# A minibinder against TsaE from Desulfuromonadales

Target, the tRNA threonylcarbamoyladenosine biosynthesis protein TsaE: MRTWSLTTACAAETRALGETLGALLTEHLIVGLWGDLGTGKTCLTQGLARGLGVPVEEPVTSPSYTLMNHYSGRLELHHFDLYRLAGPEDLVDLGFDEYLQGGGVVVVEWAERAPGIETEGLSIRLAHAGEEERRIDFVAEGRVAEALLARLAATLTTERGGG

Starting binder, 86 residues: MREVIRRVLGNPEQARKLAQQLKVILKIELRESGGKHAAILLANIAILEKGNPTEDQLFDITASTLEHMEPEEAEALRAMLRRRAR

Predicted complex (target, then binder):
């Protein structure tokens, strides 16, 4: 298990963080997003989709009605919103396991509704740290997620230093 | 839209996944609103799970479904269908 945390100053920084994360993704991973409404889960996902190379003309929005939207970039991106689900049975009925076994990236908003889905994956908790500021806490479990988080942290540290 | 539907029907795995997704959407609508789109969603699910649905059957049901939904929900479903047809 590896952890890392930072604070972003605004939505643009949260989106840029997502873009850096997306650019570093090279293989299948489950990414669980935790946090209250308005903390930037969809904003982070928009950045992640951009980092995966999803075209800018493809709008990335929360799949609140459709429950899942998918996008094609360097890897397939399956974007779920669990807010309206009653429990794990709804995920089974949705065929969630088939997406977990795919070769792409699975991003799950409201991961609180299905705890344990990222036991070999990346958990990202977003919280308010001010009006525009966000505290973002990463927990990586498993070899792929831990390596990804280490690379993300190193990349963002060198960006400050390279100025 | 007719070409998007043709492409989804030409891929039985995509048709199955669409039916699964619509079933969960319906389940949630029944819990939250008593199923404001239940009749239309059930019709789409029934056609998709039929052994050999025709293009005309699914097109007619899908077109009717989208016309009876609120604009935001209809657009979300259109986008989802386009992505499945790619």
């Amino acid at each position: 298990m590896r952890t890392w945390s930072l604070t972003t100053a605004c939505a643009a920084e949260t989106r840029a963080l997502g873009e850096t994360l997306g650019a570093l993704l090279t293989e299948h991973l489950i990414v669980g997003l935790w946090g209250d409404l308005g903390t930037g889960k969809t904003c982070l996902t928009q950045g992640l989709a951009r980092g995966l190379g999803v075209p800018v003309e493809e709008p990335v929005t929360s799949p609140s009605y459709t429950l899942m939207n998918h996008y094609s970039g360097r890897l397939e991106l399956h974007h779920f919103d669990l807010y309206r689900l009653a429990g794990p049975e709804d995920l089974v009925d949705l065929g969630f396991d088939e997406y977990l076994q795919g070769g792409g990236v699975v991003v799950v908003e409201w991961a609180e509704r299905a705890p344990g889905i990222e036991t070999e994956g990346l958990s990202i908790r977003l919280a308010h740290a001010g009006e525009e500021e966000r505290r973002i806490d990463f927990v990586a479990e498993g070899r792929v997620a831990e390596a990804l988080l280490a690379r993300l942290a190193a990349t963002l540290t060198t960006e400050r230093g390279g100025g | 839209m007719r070409e998007v539907i043709r492409r989804v029907l030409g891929n039985p795995e995509q048709a199955r996944k669409l039916a699964q997704q619509l079933k969960v959407i319906l389940k949630i609508e029944l819990r939250e609103s008593g199923g404001k789109h239940a009749a239309i969603l059930l019709a789409n699910i029934a056609i998709l799970e039929k052994g050999n649905p025709t293009e005309d059957q699914l097109f007619d049901i899908t077109a009717s479904t989208l016309e009876h939904m609120e604009p935001e929900e209809a657009e979300a479903l259109r986008a989802m269908l386009r992505r499945r047809a790619r």

The site on the target combined an acidic helical stretch (Asp90, Asp93, Glu98, with Leu94 among them), a loop carrying Tyr65, Thr66 and Leu67, the strand from Met68 to Tyr71, and loop residues Glu58 and Arg84. The binder faced it mainly with its second and fifth helices.

All structures and outcomes were computed, not measured, with each effect taken from a comparison of predicted interfaces. Each variant was built on, and judged against, the current lead.

## Helix 2 beside the target's Leu67 and Arg84

The first variant had phenylalanine in place of the binder's Ile28, and it was predicted to bind far worse. Isoleucine had rested against the target's Leu67 and Arg84. With phenylalanine no reliable complex emerged, perhaps because the rigid ring needed more room.

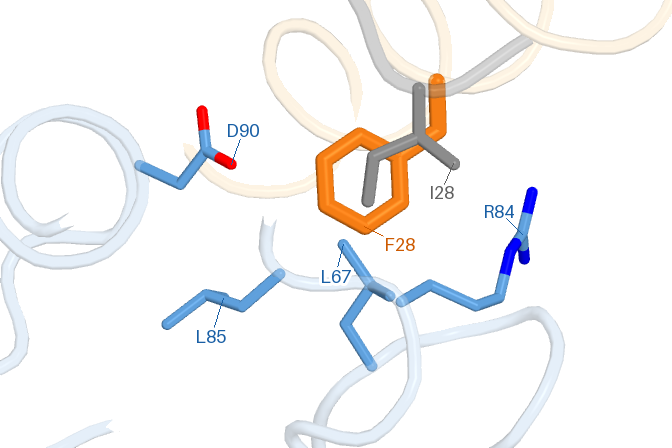
Phenylalanine in place of Ile28 near the target's Leu67, Arg84, Leu85 and Asp90, with the old side chain gray, the new one orange and target residues blue. Throughout, dashed lines are the polar contacts of just the one model drawn; the text goes by what most predictions agree on, which may be fewer bonds.

With valine in place of Ile28, predicted binding was improved. Valine kept the contact with Arg84 but no longer reached Leu67, and the binder's Lys27 stopped packing against the target's Asp90. Lost contacts did not explain a gain, though the smaller side chain may have let the helix sit more comfortably. This variant became the current lead.

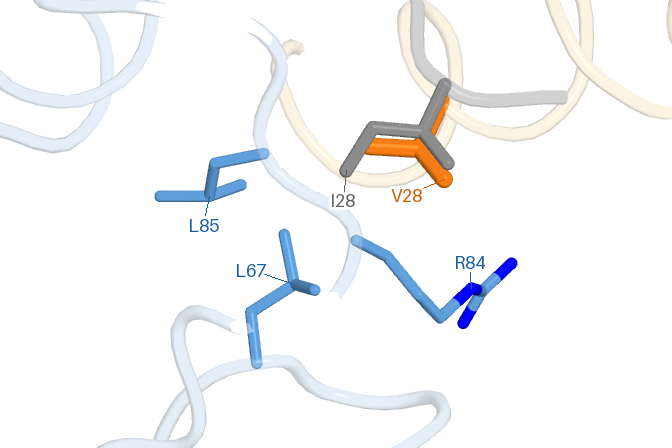
Valine in place of Ile28, with the target's Leu67, Arg84 and Leu85.

## Along the target's backbone and acidic helix

Tyrosine in place of the binder's Gln21, together with phenylalanine in place of Leu77, was predicted to be strongly deleterious. Gln21 had hydrogen-bonded to the backbone of the target's Thr66 and Met68 and touched Leu94, while Leu77, on helix 5, had lain against Tyr65. The variant could not be docked with confidence, and neither ring could be blamed alone.

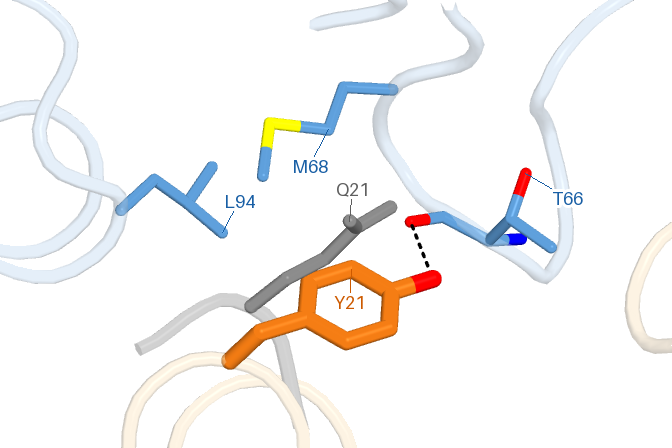
Tyrosine in place of Gln21, with the target's Thr66, Met68 and Leu94.

Tyrosine in place of the binder's Lys27 was predicted to impair binding severely. Lysine had formed salt bridges with the target's Asp90 and Asp93, which a neutral ring could not replace. The placement of the binder became uncertain.

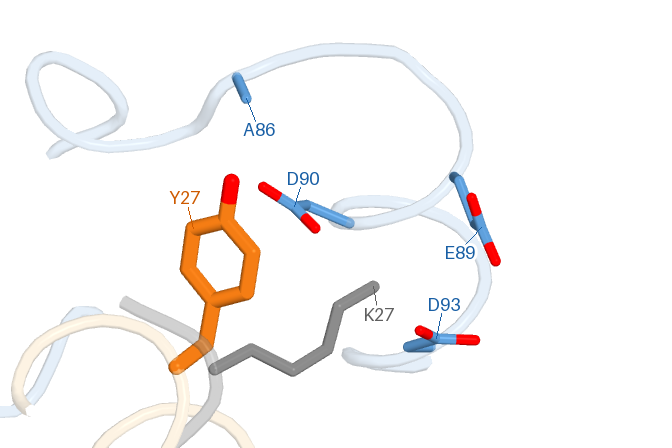
Tyrosine in place of Lys27, laid onto the earlier pose, with the target's Ala86, Glu89, Asp90 and Asp93.

A variant with arginine in place of Gln20 and isoleucine in place of Ala63 was superior by the score. The binder's glutamine had only grazed the target. Arginine lay along Asp93, Leu94 and Gly95, formed a salt bridge with Glu98, and hydrogen-bonded to Tyr99 and the Leu94 backbone. Position 63, on helix 4, made no lasting contact before or after. Arginine therefore seemed the likelier cause, although it was not tested alone. Both mutations were carried forward.

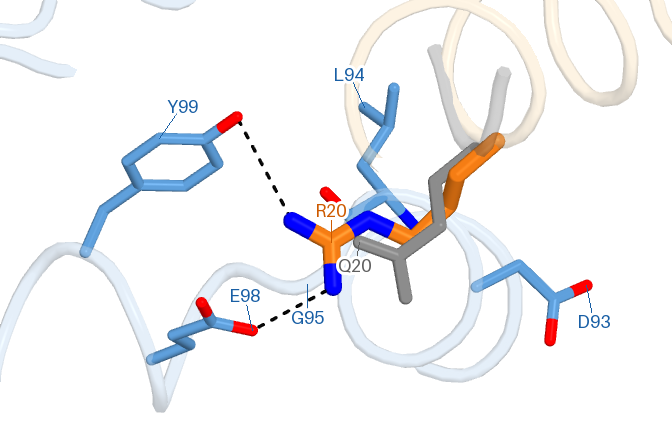
Arginine in place of Gln20, with the target's Asp93, Leu94, Gly95, Glu98 and Tyr99.

## Helix 2 between the target's loops and helices

With tyrosine in place of the binder's Val28, predicted binding was greatly reduced. Tyrosine kept the Arg84 contact and added packing and a backbone hydrogen bond at the target's Tyr65, but the binder's Ile25 lost Leu67. As with phenylalanine, bulk probably disturbed the fit, whatever new contacts it brought.

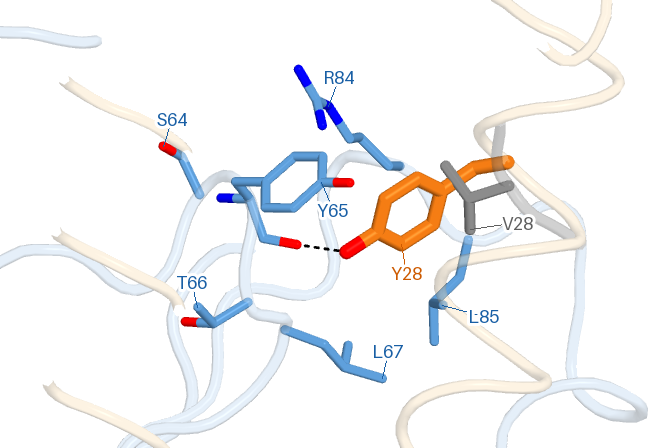
Tyrosine in place of Val28, with the target's Ser64 to Leu67, Arg84 and Leu85.

Aspartate in place of the binder's Gln21 was far inferior by the score. Shorter, and lacking an amide to donate hydrogen bonds, it lost both backbone bonds and merely brushed the target's Met68 and Leu94. The binder's Arg16 also lost its salt bridge with the target's Glu98.

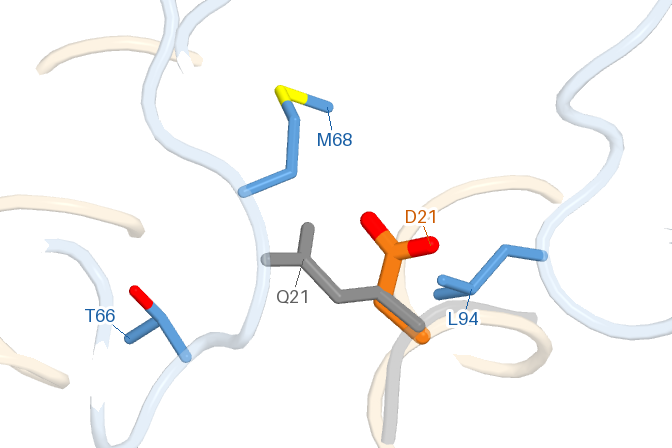
Aspartate in place of Gln21, with the target's Thr66, Met68 and Leu94.

Histidine in place of Arg20, combined with methionine in place of Leu77, was predicted to bind worse. The binder's methionine leaned on the target's Tyr65 as leucine had. Histidine gave up arginine's salt bridge and hydrogen bonds and scarcely reached Asp93. This pointed to position 20, without isolating it.

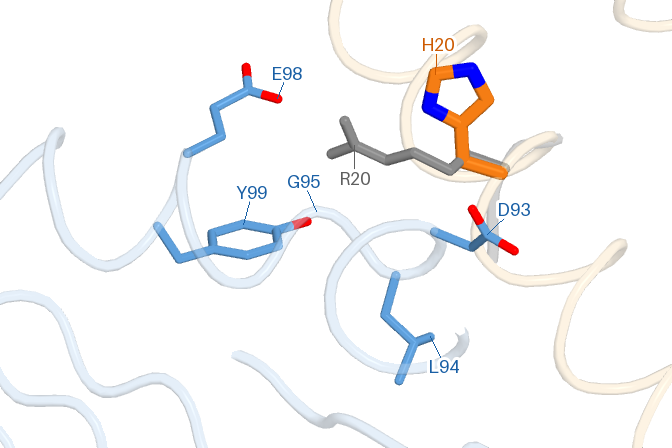
Histidine in place of Arg20, with the target's Asp93, Leu94, Gly95, Glu98 and Tyr99.

Histidine in place of the binder's Arg31 was predicted to be deleterious. Arginine had touched the target's Ala86 and paired with Asp90, whereas histidine held no stable contact. It probably lacked both the reach and the charge.

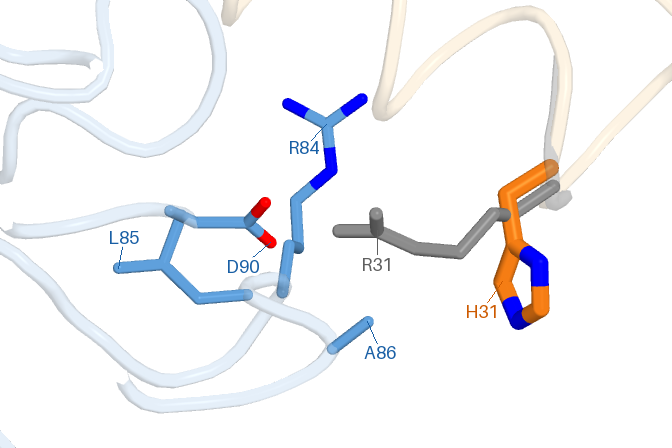
Histidine in place of Arg31, with the target's Arg84, Leu85, Ala86 and Asp90.

## Helix 5 and the end of helix 2

Predicted binding was sharply reduced with aspartate in place of Glu29 and glutamate in place of Arg83. The binder's Glu29 had packed and hydrogen-bonded against the target's Tyr65, and the shorter aspartate did neither. Arg83 had paired with Glu58, bonded to the Pro59 backbone and lain against His70 and Tyr71. Glutamate touched Asn69 and His70 and bonded to the His70 backbone, but the reversed charge removed the salt bridge. Either mutation could have contributed.

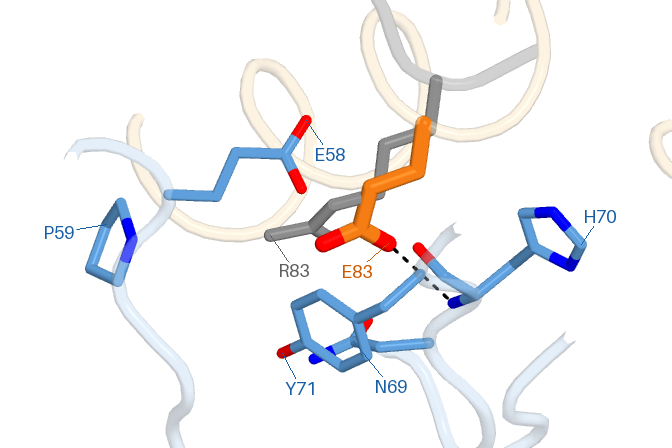
Glutamate in place of Arg83, with the target's Glu58, Pro59, Asn69, His70 and Tyr71.

Tyrosine in place of Arg31 and proline in place of Leu77 were together predicted to impair binding greatly. No dependable binding mode was found. Tyrosine removed the binder's charged partner for the target's Asp90, and proline, replacing a contact with Tyr65, may have distorted helix 5. Their effects could not be separated.

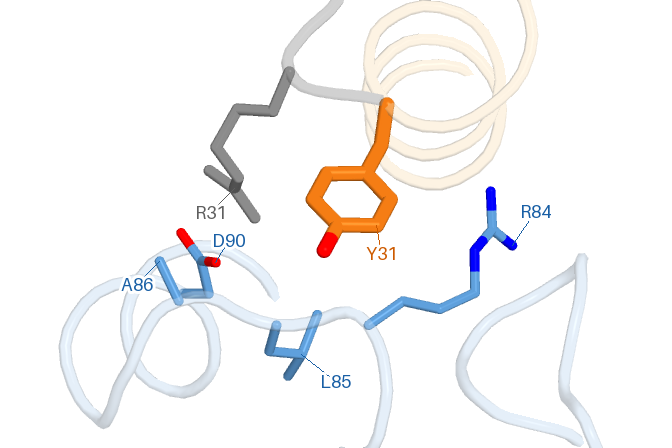
Tyrosine in place of Arg31, laid onto the earlier pose, with the target's Arg84, Leu85, Ala86 and Asp90.

With aspartate in place of the binder's Leu77, predicted binding was essentially unchanged. The binder shifted, however. Position 77 and Glu73 left the target's Tyr65, and Arg16 lost Glu98, while the binder's Arg7 and Leu66 found the target's His70 and Thr66. The new contacts may have offset the lost ones. The current lead was retained.

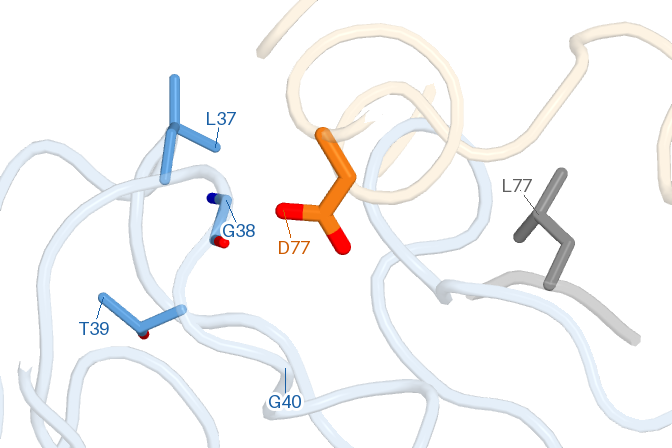
Aspartate in place of Leu77, with the old binder laid onto the new pose and the target's Leu37, Gly38, Thr39 and Gly40.

## The middle of helix 2

Arginine in place of the binder's Gln21 was predicted to bind much worse. It kept the backbone hydrogen bonds to the target's Thr66 and Met68, but packed on Met68 instead of Leu94, and the salt bridge from the binder's Arg16 to Glu98 disappeared. Taken with the aspartate result, this suggested that glutamine's size and neutrality mattered along with its hydrogen bonds.

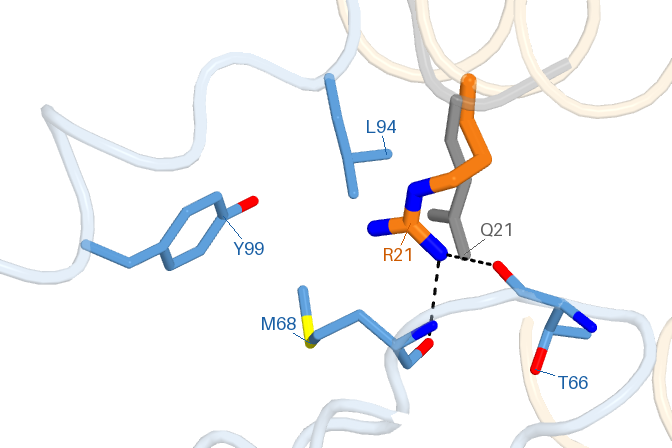
Arginine in place of Gln21, with the target's Thr66, Met68, Leu94 and Tyr99.

Leucine in place of the binder's Lys23 was predicted to be strongly beneficial. Lysine had made no consistent contact, whereas leucine settled against the target's Asp93. The binder's Val24 gained packing on Asp90, and Arg83 a hydrogen bond to Asn69. Meanwhile Ile25 lost Tyr65, Glu29 lost its hydrogen bond to that residue, and Lys27 lost its bridge to Asp90. Leucine may have seated the helix more snugly, though the contacts only partly explained so large a gain. This variant became the current lead.

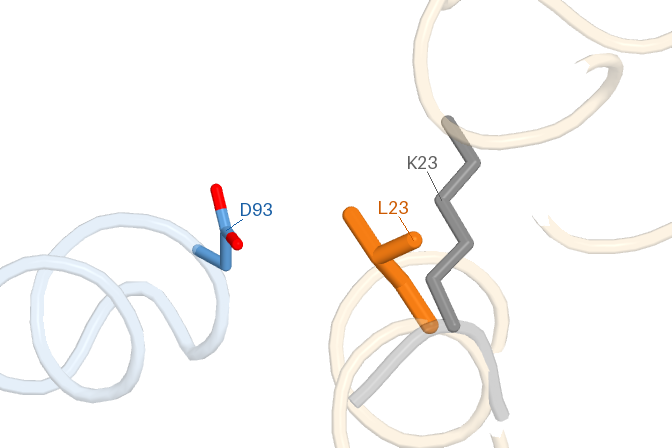
Leucine in place of Lys23, with the target's Asp93.

Histidine in place of the binder's Val24 was far inferior by the score. Valine had nestled among the target's Leu67, Asp90, Asp93 and Leu94. Histidine yielded no trustworthy complex, probably because a larger, polar ring did not fit this enclosed spot.

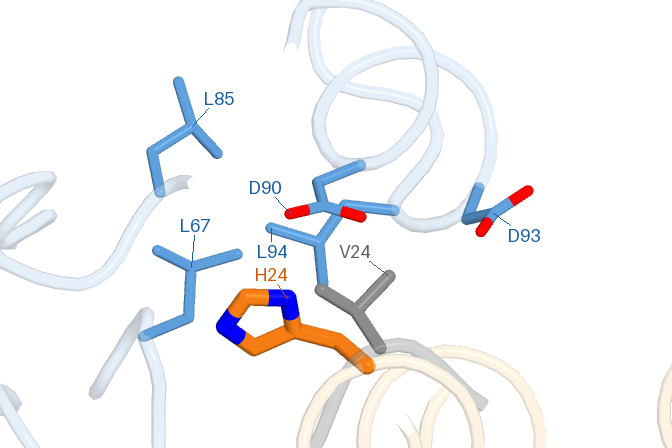
Histidine in place of Val24, with the target's Leu67, Leu85, Asp90, Asp93 and Leu94.

Glutamate in place of the binder's Val28 was predicted to impair binding severely. Valine had packed against the target's Arg84, and although glutamate might have paired with that charge, the binder found no convincing position. Like the aromatic results, this suggested a spot suited to a compact, nonpolar side chain.

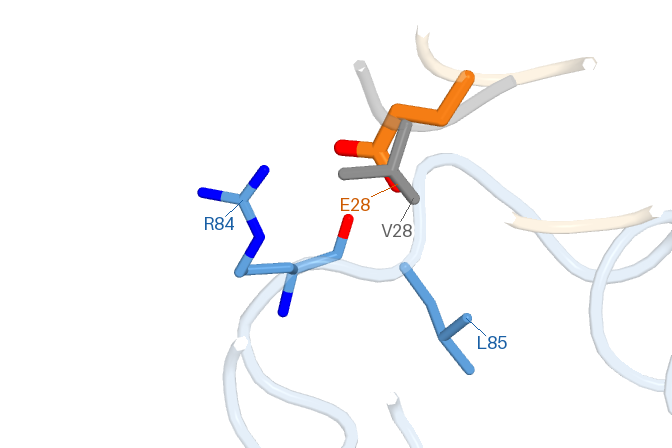
Glutamate in place of Val28, with the target's Arg84 and Leu85.

## The whole interface

The best design carried Arg20, Leu23, Val28 and Ile63. It was predicted to bind far better than the starting binder, and its interface was modelled with confidence.

Final sequence: MREVIRRVLGNPEQARKLARQLLVILKVELRESGGKHAAILLANIAILEKGNPTEDQLFDITISTLEHMEPEEAEALRAMLRRRAR

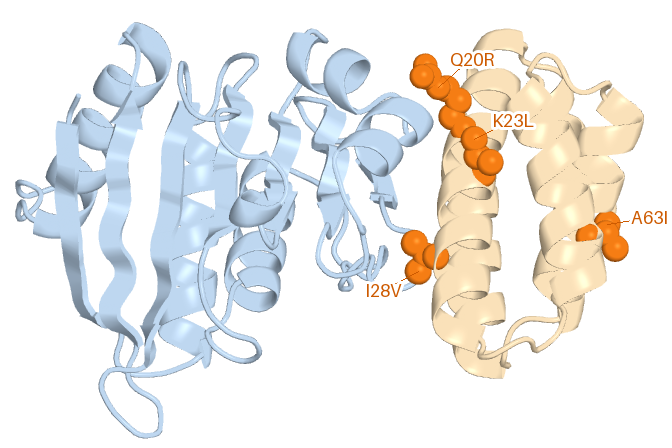
The final complex, with the target pale blue, the binder pale orange and side chains that differ from the start as orange spheres.

The predictions favored a binder with compact nonpolar side chains in the middle of helix 2: Val24 among the target's Leu67, Asp90, Asp93 and Leu94, Val28 against Arg84, and Leu23 against Asp93. Beside them, they favored glutamine at 21, bonding to the backbone of the target's Thr66 and Met68 while touching Leu94.

Around this center, they favored long, positive side chains facing the target's acids, with Lys27 at Asp93, Arg31 at Asp90 and, on evidence from a double mutation, Arg83 at Glu58. Arginine also appeared to suit position 20, although in the final model it bonded to the backbone of the target's Val92 and Asp93, leaving Glu98 to the binder's Arg16. Leucine at 77 was not essential, and the value of Ile63 remained unknown.

The predictions disfavored rings at binder positions 24, 27, 28 and 31, a negative charge at 28, and either charge at 21. Added contacts did not make up for a side chain that seemed too large for its place.